Engineer: The target, a ferredoxin, ends in a phenylalanine, and that last residue sits in the middle of the site. The binder is a nanobody.

Target sequence: MAKVKSEDKEIEVKDGDFIKDACEEIGVIIACADGTCGVCKVEVEEGMENLNEINEAEKEMGCEGNERLGCQCKIKKGEIKINPVF
Starting binder sequence: EVQLVESGGGLVRAGGSLRLSCAASLRTSSSIDVIYGWFRQDPGKEREFVAAIEASSGRTSYPDSVKGRFTISKDNARNAVYLQMNNLKPEDTAVYYCAVILRDRRTREYETYWGQGTQVTVSS

A model of the two together, with the target as the first chain:
């Protein structure tokens, strides 16, 4: 089991799964059913290497540096720590 | 109850500008985060994110397709949000929707409210 962490929460996620449900529990806004909204942007403080590669949708949404879209990330294994941008 | 009223759409030639407005009937408090957004949609396609701004911080986000051309801004006193659209292109043609996201700071639960939309048409 992998883990998605914030300042005050730690959510278990199956290895290889999308993290969007965990992000929503942490308070990340998942506003679009189609997964293409920039309000789900997060900053990955720790564990970026445990995520899938940044994809074209994330690049088109303007993700830079440690920014990812919470709806687009899969956690391969291990742990990550995130902060919602919004 | 939250009501959103968009205005400012219309027909404009490529290279032109439009300014969209959205007035929200909402109450704010120190326990609620307010995020304003603009989205757009062509018939038969999925809704596309255009811009967002957080009311308290003024932090913004844009996709690359509009970055540098569109600017979201807010007027907290009027609970209003604006979208300044410059250097418009035919591919910007769509129905533009205002959105307001209200999130309880303690519980992190949120709810999204949508306007009815305003048509923007960019002709070559």
């Amino acid at each position: 089991m992998a883990k998605v962490k914030s300042e005050d929460k730690e959510i278990e996620v199956k290895d290889g799964d999308f993290i969007k449900d965990a992000c929503e529990e942490i308070g990340v806004i998942i506003a679009c059913a189609d997964g293409t909204c920039g309000v789900c942007k997060v900053e990955v403080e720790e564990g970026m290497e445990n995520l899938n590669e940044i994809n074209e949708a994330e690049k088109e949404m303007g993700c830079e540096g440690n920014e990812r879209l919470g709806c687009q990330c899969k956690i391969k294994k291990g742990e990550i720590k995130i902060n919602p941008v919004f | 109850e939250v009501q959103l009223v968009e205005s400012g759409g219309g027909l404009v030639r490529a290279g032109g500008s439009l300014r969209l407005s959205c007035a929200a009937s909402l109450r704010t408090s120190s326990s609620i985060d307010v995020i304003y957004g603009w989205f757009r949609q062509d018939p038969g396609k999925e809704r596309e994110f255009v811009a967002a701004i957080e009311a308290s911080s003024g932090r913004t986000s844009y996709p690359d397709s509009v970055k540098g051309r569109f600017t979201i801004s807010k007027d907290n006193a009027r609970n209003a949000v604006y979208l300044q659209m410059n250097n418009l292109k035919p591919e910007d043609t769509a129905v533009y929707y205002c959105a307001v996201i209200l999130r309880d700071r303690r519980t992190r639960e949120y709810e999204t409210y949508w306007g009815q939309g305003t048509q923007v048409t960019v002709s070559s």

Engineer: Numbers run sequentially along each chain, not by an antibody scheme. What meets that phenylalanine at the start?

Analyst: The target's F86 is touched by the binder's I35 in CDR1, by A52, E54 and S61 in CDR2, and by R103 in CDR3. Nearby, the target offers a greasy patch around I29 and several acidic residues, including E24, E25 and E43. Structures and rankings alike are computer predictions, and no experiment has checked them.

Engineer: The first step is S61F + R108K + Y110F. S61 hydrogen-bonds to the target's K41 and rests against F86. R108 lies against G27. Y110 hydrogen-bonds to E24 and to the backbone of I30, and sits on I29. How does it do?

Analyst: Computed binding goes down sharply, so the current lead is still the starting design. The model can't place the three new side chains reliably, so their contacts don't explain the drop. One plausible cost is at 61, where phenylalanine has no hydroxyl to bond K41, but the three mutations can't be separated.

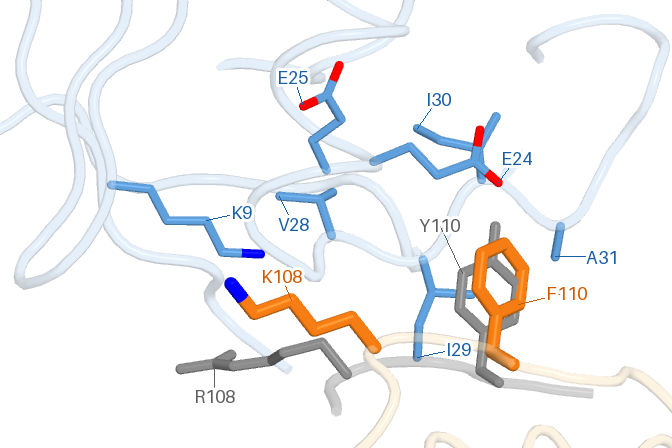
Close-up of R108K and Y110F laid onto the earlier design's pose, with old side chains gray, new ones orange and target residues blue, including E24, I29 and A31. Each close-up shows one of several predicted models, with close polar atoms joined by dashes; the text follows the consensus of the predictions, so the two can differ.

Engineer: Next is A52G + R103T + R108M. A52 touches F86, R103 hydrogen-bonds to the backbone of G27 and F86, and R108 lies against G27.

Analyst: Predicted binding is reduced, and the start remains the lead. Again the new side chains have no dependable placement. Perhaps the replacements at 52 and 103 are simply too small, since glycine has no side chain and threonine is much shorter than arginine. The step doesn't show which mutation matters most.

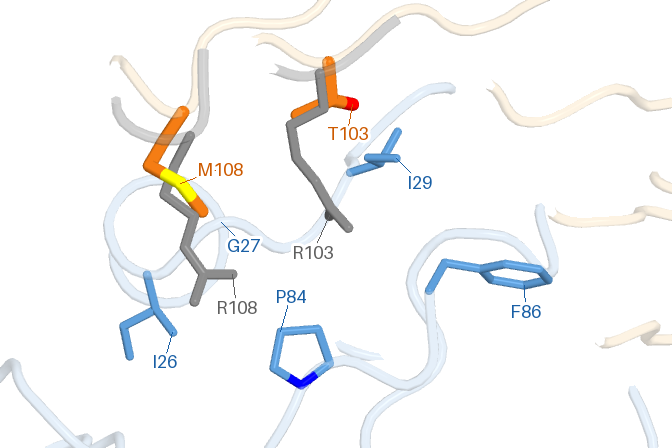
Close-up of R103T and R108M, with target residues including G27, I29 and F86.

Engineer: Then Y36D + A55T, in CDR1 and CDR2. Neither old residue has a lasting contact with the target.

Analyst: Predicted binding is essentially unchanged, and the lead stays put. D36 and T55 don't reach the target either, which probably explains the flat result. R108 picks up a hydrogen bond to the backbone of G27, with no visible benefit.

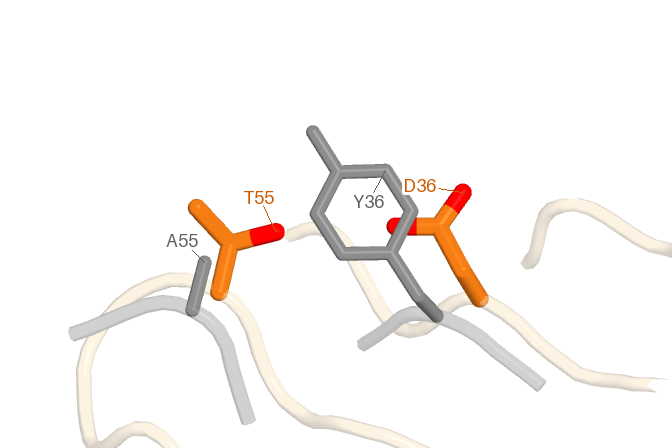
Close-up of Y36D and A55T, with no target residue close enough to be drawn.

Engineer: R59G + T60A + R103K. R59 forms a salt bridge with the target's E43 and lies against V85, T60 only grazes F86, and R103 holds the backbone of G27 and F86.

Analyst: The variant scores level with the current lead, so nothing is carried forward. K103 keeps both backbone hydrogen bonds and also rests on G27 and I29. G59 merely brushes F86, and A60 touches nothing steadily. R108 gains a salt bridge with the target's D8, which may offset the one lost at 59.

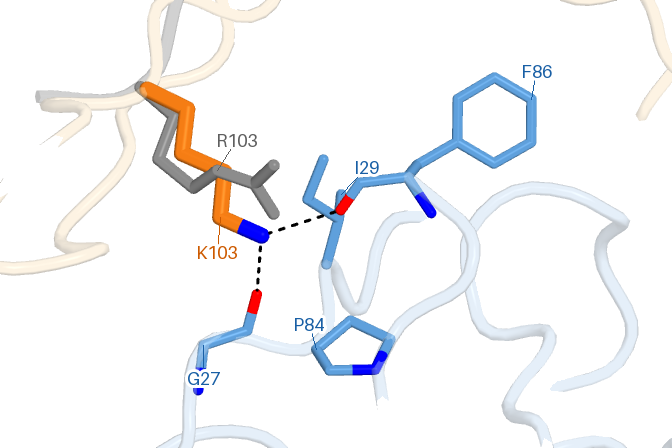
Close-up of R103K, with target residues G27, I29, P84 and F86.

Engineer: I35L + R103E. I35 nestles against I29 and F86, and R103 has the same backbone bonds as before.

Analyst: This pair is disfavored by the calculation, and the start is kept. L35 moves from I29 to V39 while holding F86. E103 sits against I29 but loses both backbone hydrogen bonds, and A52 loses its contact with F86. A negative side chain probably suits this acidic neighborhood poorly, though the leucine could share the blame.

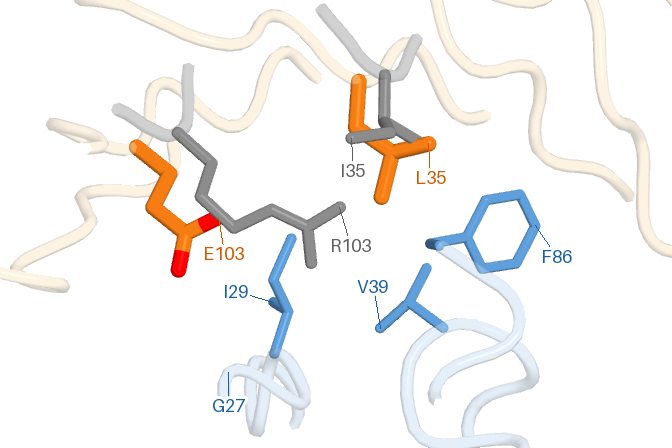
Close-up of I35L and R103E, with target residues G27, I29, V39 and F86.

Engineer: Y36W + R108N. Y36 has no steady contact, and R108 lies against G27.

Analyst: Computed binding goes up, so both mutations enter the current lead. N108 still touches G27 and now hydrogen-bonds to the backbone of E25, while W36 stays clear of the target. The new polar link is the likeliest visible reason, but the pair was never split.

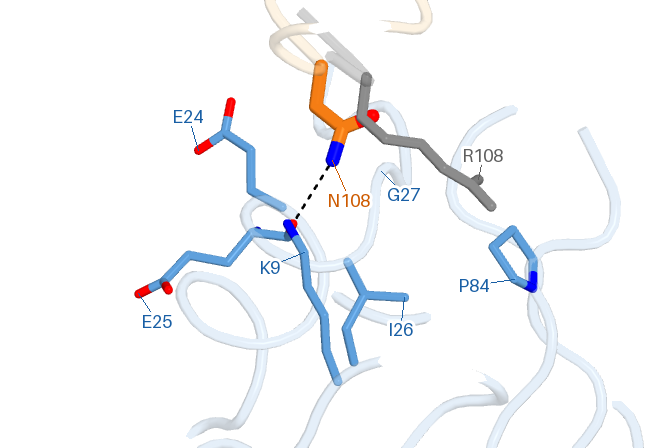
Close-up of R108N, with target residues including E24, E25 and G27.

Engineer: R103Y alone. In this lead R103 bonds to the backbone of G27 and F86 and also rests on I29.

Analyst: It scores below the current lead, which doesn't change. Y103 keeps I29 but loses both backbone hydrogen bonds, probably the main cost. Neighbors shift too: Y110 drops its bond to E24 and N108 leaves G27, while Y110 reaches A31 and K67 bonds to the backbone of G62.

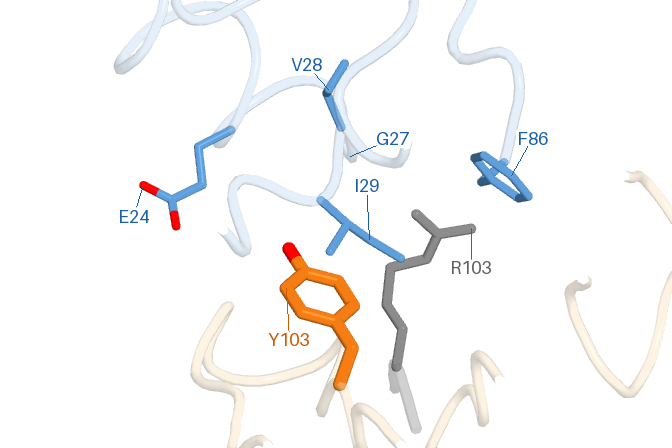
Close-up of R103Y, with target residues including G27, I29 and F86.

Engineer: E54S + S57T, both in CDR2. E54 lies against F86, and S57 has no steady contact.

Analyst: The calculation favors this pair, and the lead now carries both. The contacts don't show why: S54 only skims F86, less than the glutamate did, and T57 touches nothing steadily. Removing a negative charge facing an acidic target may help, but that is a guess about a joint result.

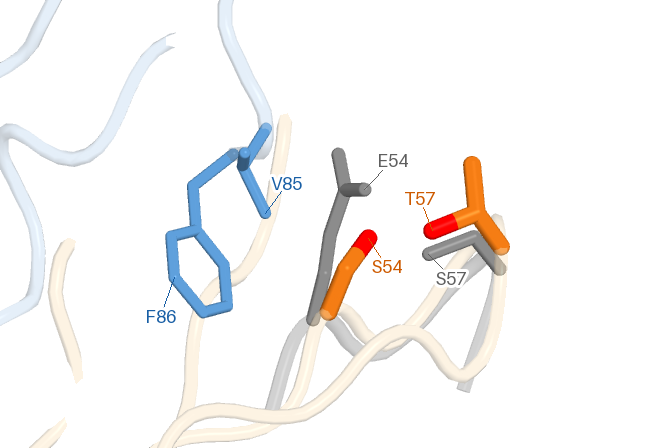
Close-up of E54S and S57T, with target residues V85 and F86.

Engineer: T112I, near the end of CDR3. T112 has no lasting contact.

Analyst: Predicted binding holds level, and T112 stays. I112 does settle against the target's A31, but alanine is small, so the extra contact is probably worth little.

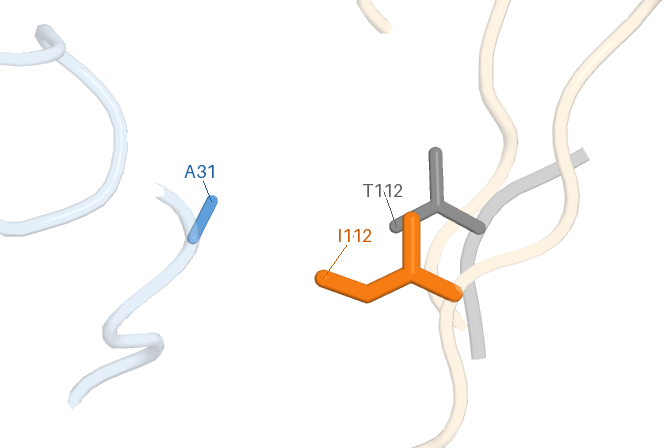
Close-up of T112I, with target residue A31.

Engineer: A52W alone. A52 makes a small contact with F86.

Analyst: Predicted binding is improved, and W52 joins the current lead. The tryptophan covers F86 and V39 and hydrogen-bonds to the backbone of C37. Its large aromatic surface likely suits this greasy spot far better than a methyl group does. That appears to outweigh some losses, including I35's contact with I29 and N108's bond to E25.

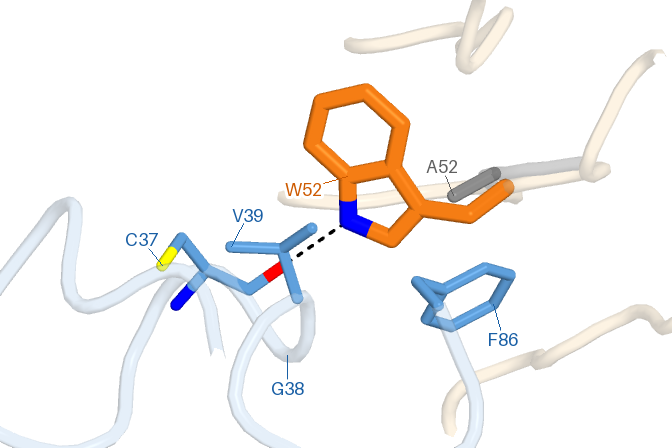
Close-up of A52W, with target residues C37, G38, V39 and F86.

Engineer: I53E + I101V. I53 just skims F86, and I101 in CDR3 rests against V39.

Analyst: The step is expected to hurt, and the lead is unchanged. E53 still only skims F86, while V101 touches I29 instead of V39. Y110 regains its bond to E24 but leaves A31. Another negative charge beside this acidic target is a likely cost, though the smaller valine may contribute.

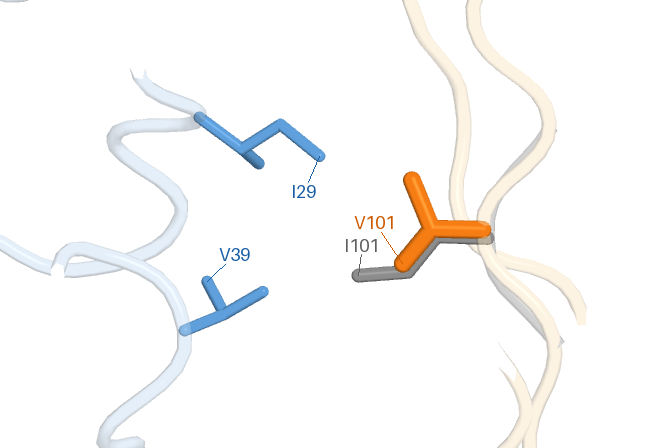
Close-up of I101V, with target residues I29 and V39.

Engineer: R103Y + Y110T. R103 bonds to the backbone of G27 and F86 and sits on I29. Y110 covers I29 and A31 and bonds to the backbone of I30.

Analyst: Computed binding falls a long way, and the lead stays. Y103 holds the backbone of G27 but not F86, and T110 hardly meets I29 or I30. Threonine is probably too small to replace the tyrosine ring. R103Y alone already lowered predicted binding in an earlier lead, so 110 needn't carry the whole loss.

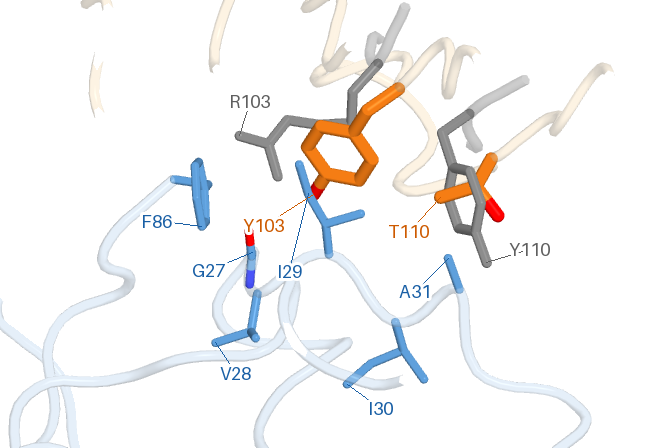
Close-up of R103Y and Y110T, with target residues including G27, I29, I30 and F86.

Engineer: I53L + S61G + N108Q. I53 skims F86, S61 bonds to K41 and rests on F86, and N108 has only light contact with E24, E25 and G27.

Analyst: This scores far below the current lead, so none of it is kept. G61 has nothing to offer K41 and little for F86, L53 loses its faint contact, and Q108 lies against G27. Y110 also leaves A31. The missing serine side chain is a plausible large part of the loss, but three mutations are mixed here.

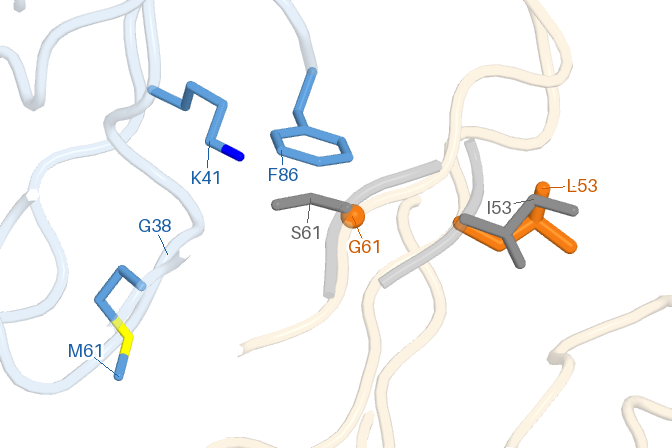
Close-up of I53L and S61G, with target residues G38, K41, M61 and F86.

Engineer: T28P + R103Q + Y110F. T28 has no steady contact. R103 and Y110 have the contacts described for the R103Y + Y110T step.

Analyst: The trio scores above the current lead and replaces it. Q103 keeps I29 and the backbone bond to G27 but gives up F86. F110 covers I29, I30 and A31 without the old bond to I30's backbone, and N108 again bonds to the backbone of E25. P28 touches nothing steadily. An aromatic ring without a hydroxyl seems to suit this greasy patch, but the gain belongs to the trio.

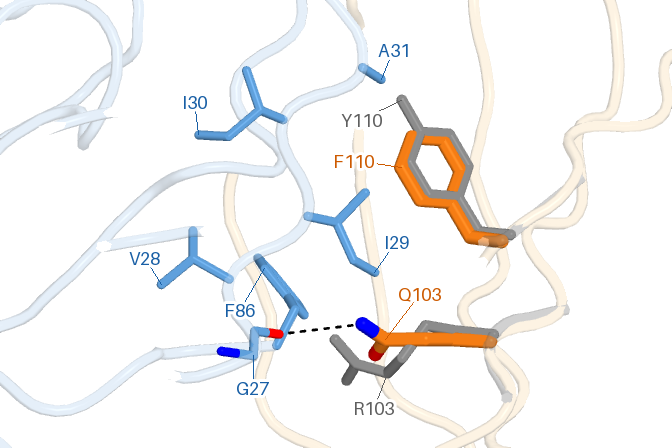
Close-up of R103Q and Y110F, with target residues including G27, I29, I30, A31 and F86.

Engineer: I101W + F110Q. I101 rests on I29 and V39, and F110 on I29, I30 and A31.

Analyst: Predicted binding is strongly reduced, and the lead holds. Neither new side chain can be placed with confidence, so there are no contacts to read. A polar glutamine is probably a poor match for the greasy surface under F110, and the bulky W101 may add to the trouble.

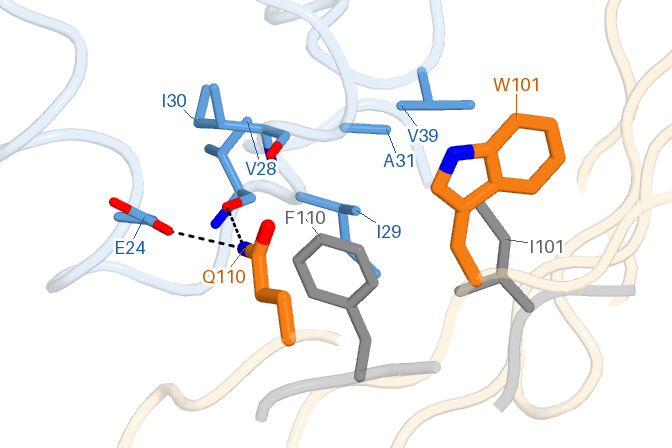
Close-up of I101W and F110Q, with target residues including I29, I30, A31 and V39.

Engineer: S54A alone. S54 only skims F86.

Analyst: No real change in computed binding, so S54 stays. A54 sits a little more firmly against F86, but both side chains are small and uncharged, which probably makes them interchangeable here.

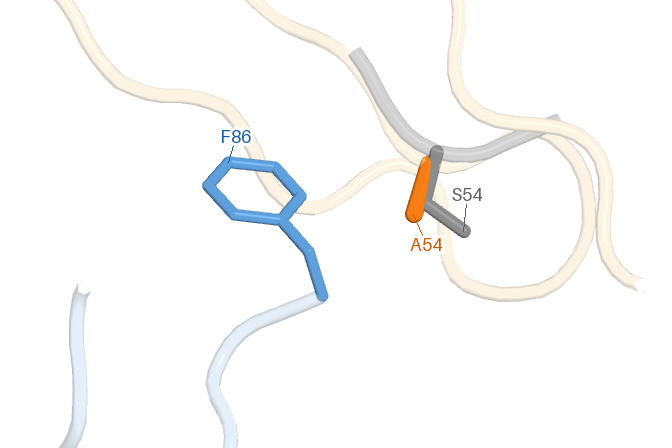
Close-up of S54A, with target residue F86.

Engineer: R105L alone. R105, in CDR3, hydrogen-bonds to the backbone of G27 and F86.

Analyst: Predicted binding stays about where it was, and R105 is retained. L105 has no steady contact with the target, so the arginine's two bonds appear to add little overall.

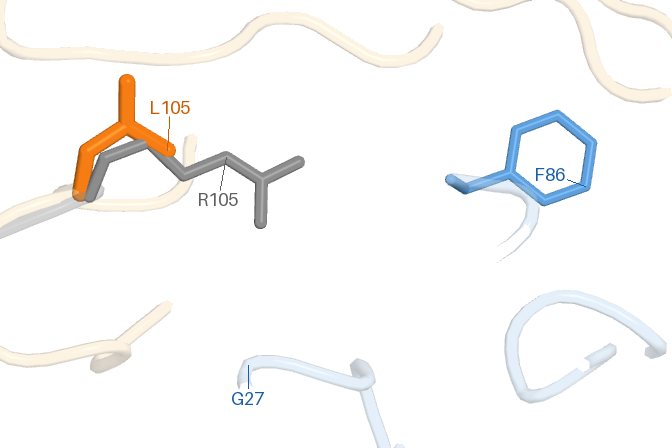
Close-up of R105L, with target residues G27 and F86.

Engineer: I35V + R105L. I35 touches I29 and F86, and R105 has the bonds just described.

Analyst: The pair comes out even with the lead, which is kept. V35 stays on F86 but leaves I29, and L105 again touches nothing steadily. Valine is slightly smaller yet still greasy, which may be enough here.

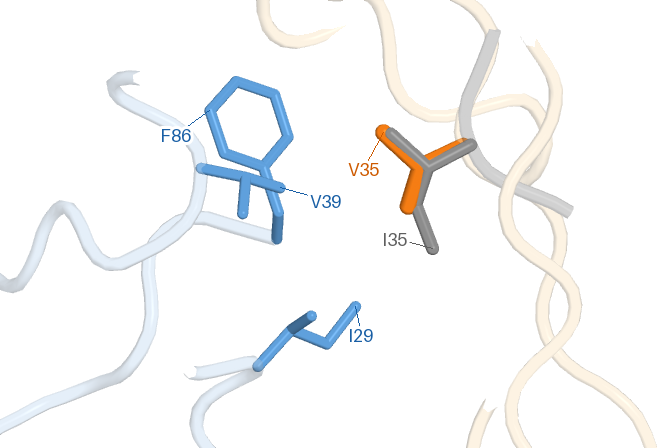
Close-up of I35V, with target residues I29, V39 and F86.

Engineer: So which design finishes best?

Analyst: The lead set by T28P + R103Q + Y110F. It also carries Y36W, R108N, E54S, S57T and A52W, and its computed binding is far above the start.

Final binder sequence: EVQLVESGGGLVRAGGSLRLSCAASLRPSSSIDVIWGWFRQDPGKEREFVAWISASTGRTSYPDSVKGRFTISKDNARNAVYLQMNNLKPEDTAVYYCAVILQDRRTNEFETYWGQGTQVTVSS

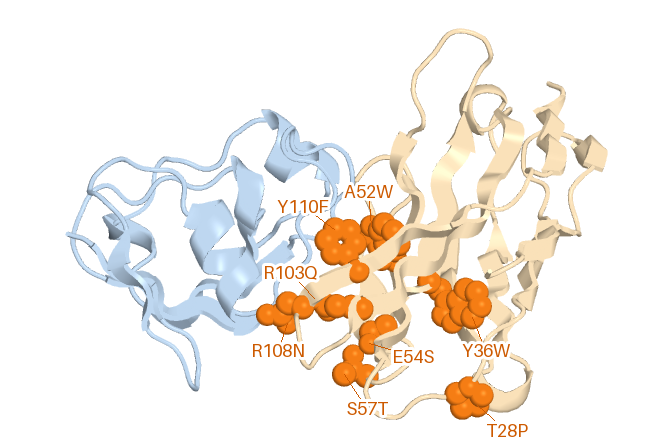
The whole final complex, with the target pale blue, the binder pale orange, and the side chains that differ from the start shown as orange spheres.

Engineer: What does this target want from a binder?

Analyst: The predictions favor greasy, partly aromatic contact with F86 and I29, framed by a few well-placed polar links. The clearest lesson is at 52, where tryptophan helps on its own. At 110 they favor an aromatic ring: threonine and glutamine both appear in steps that fall far, though each has a partner mutation.

At 103, the side chain should reach the backbone of G27. Glutamine is in the best design and lysine is tolerated in a group. Tyrosine alone is disfavored, and threonine and glutamate appear only in losing combinations. At 61, serine looks worth keeping for K41 and F86, since both steps that replace it drop sharply. Asparagine at 108 arrives in a winning pair, while lysine, methionine and glutamine there appear only in losing groups.

Isoleucine at 101 is the safe choice, and 35 should stay greasy. Position 54 accepts serine or alanine equally, and 105 is tolerant. R59 pairs with E43, yet a group that removes it breaks even, so its value is uncertain.

What to avoid, as far as these predictions go, is added negative charge near the acidic surface, and side chains too small or too polar where F86 and I29 need cover.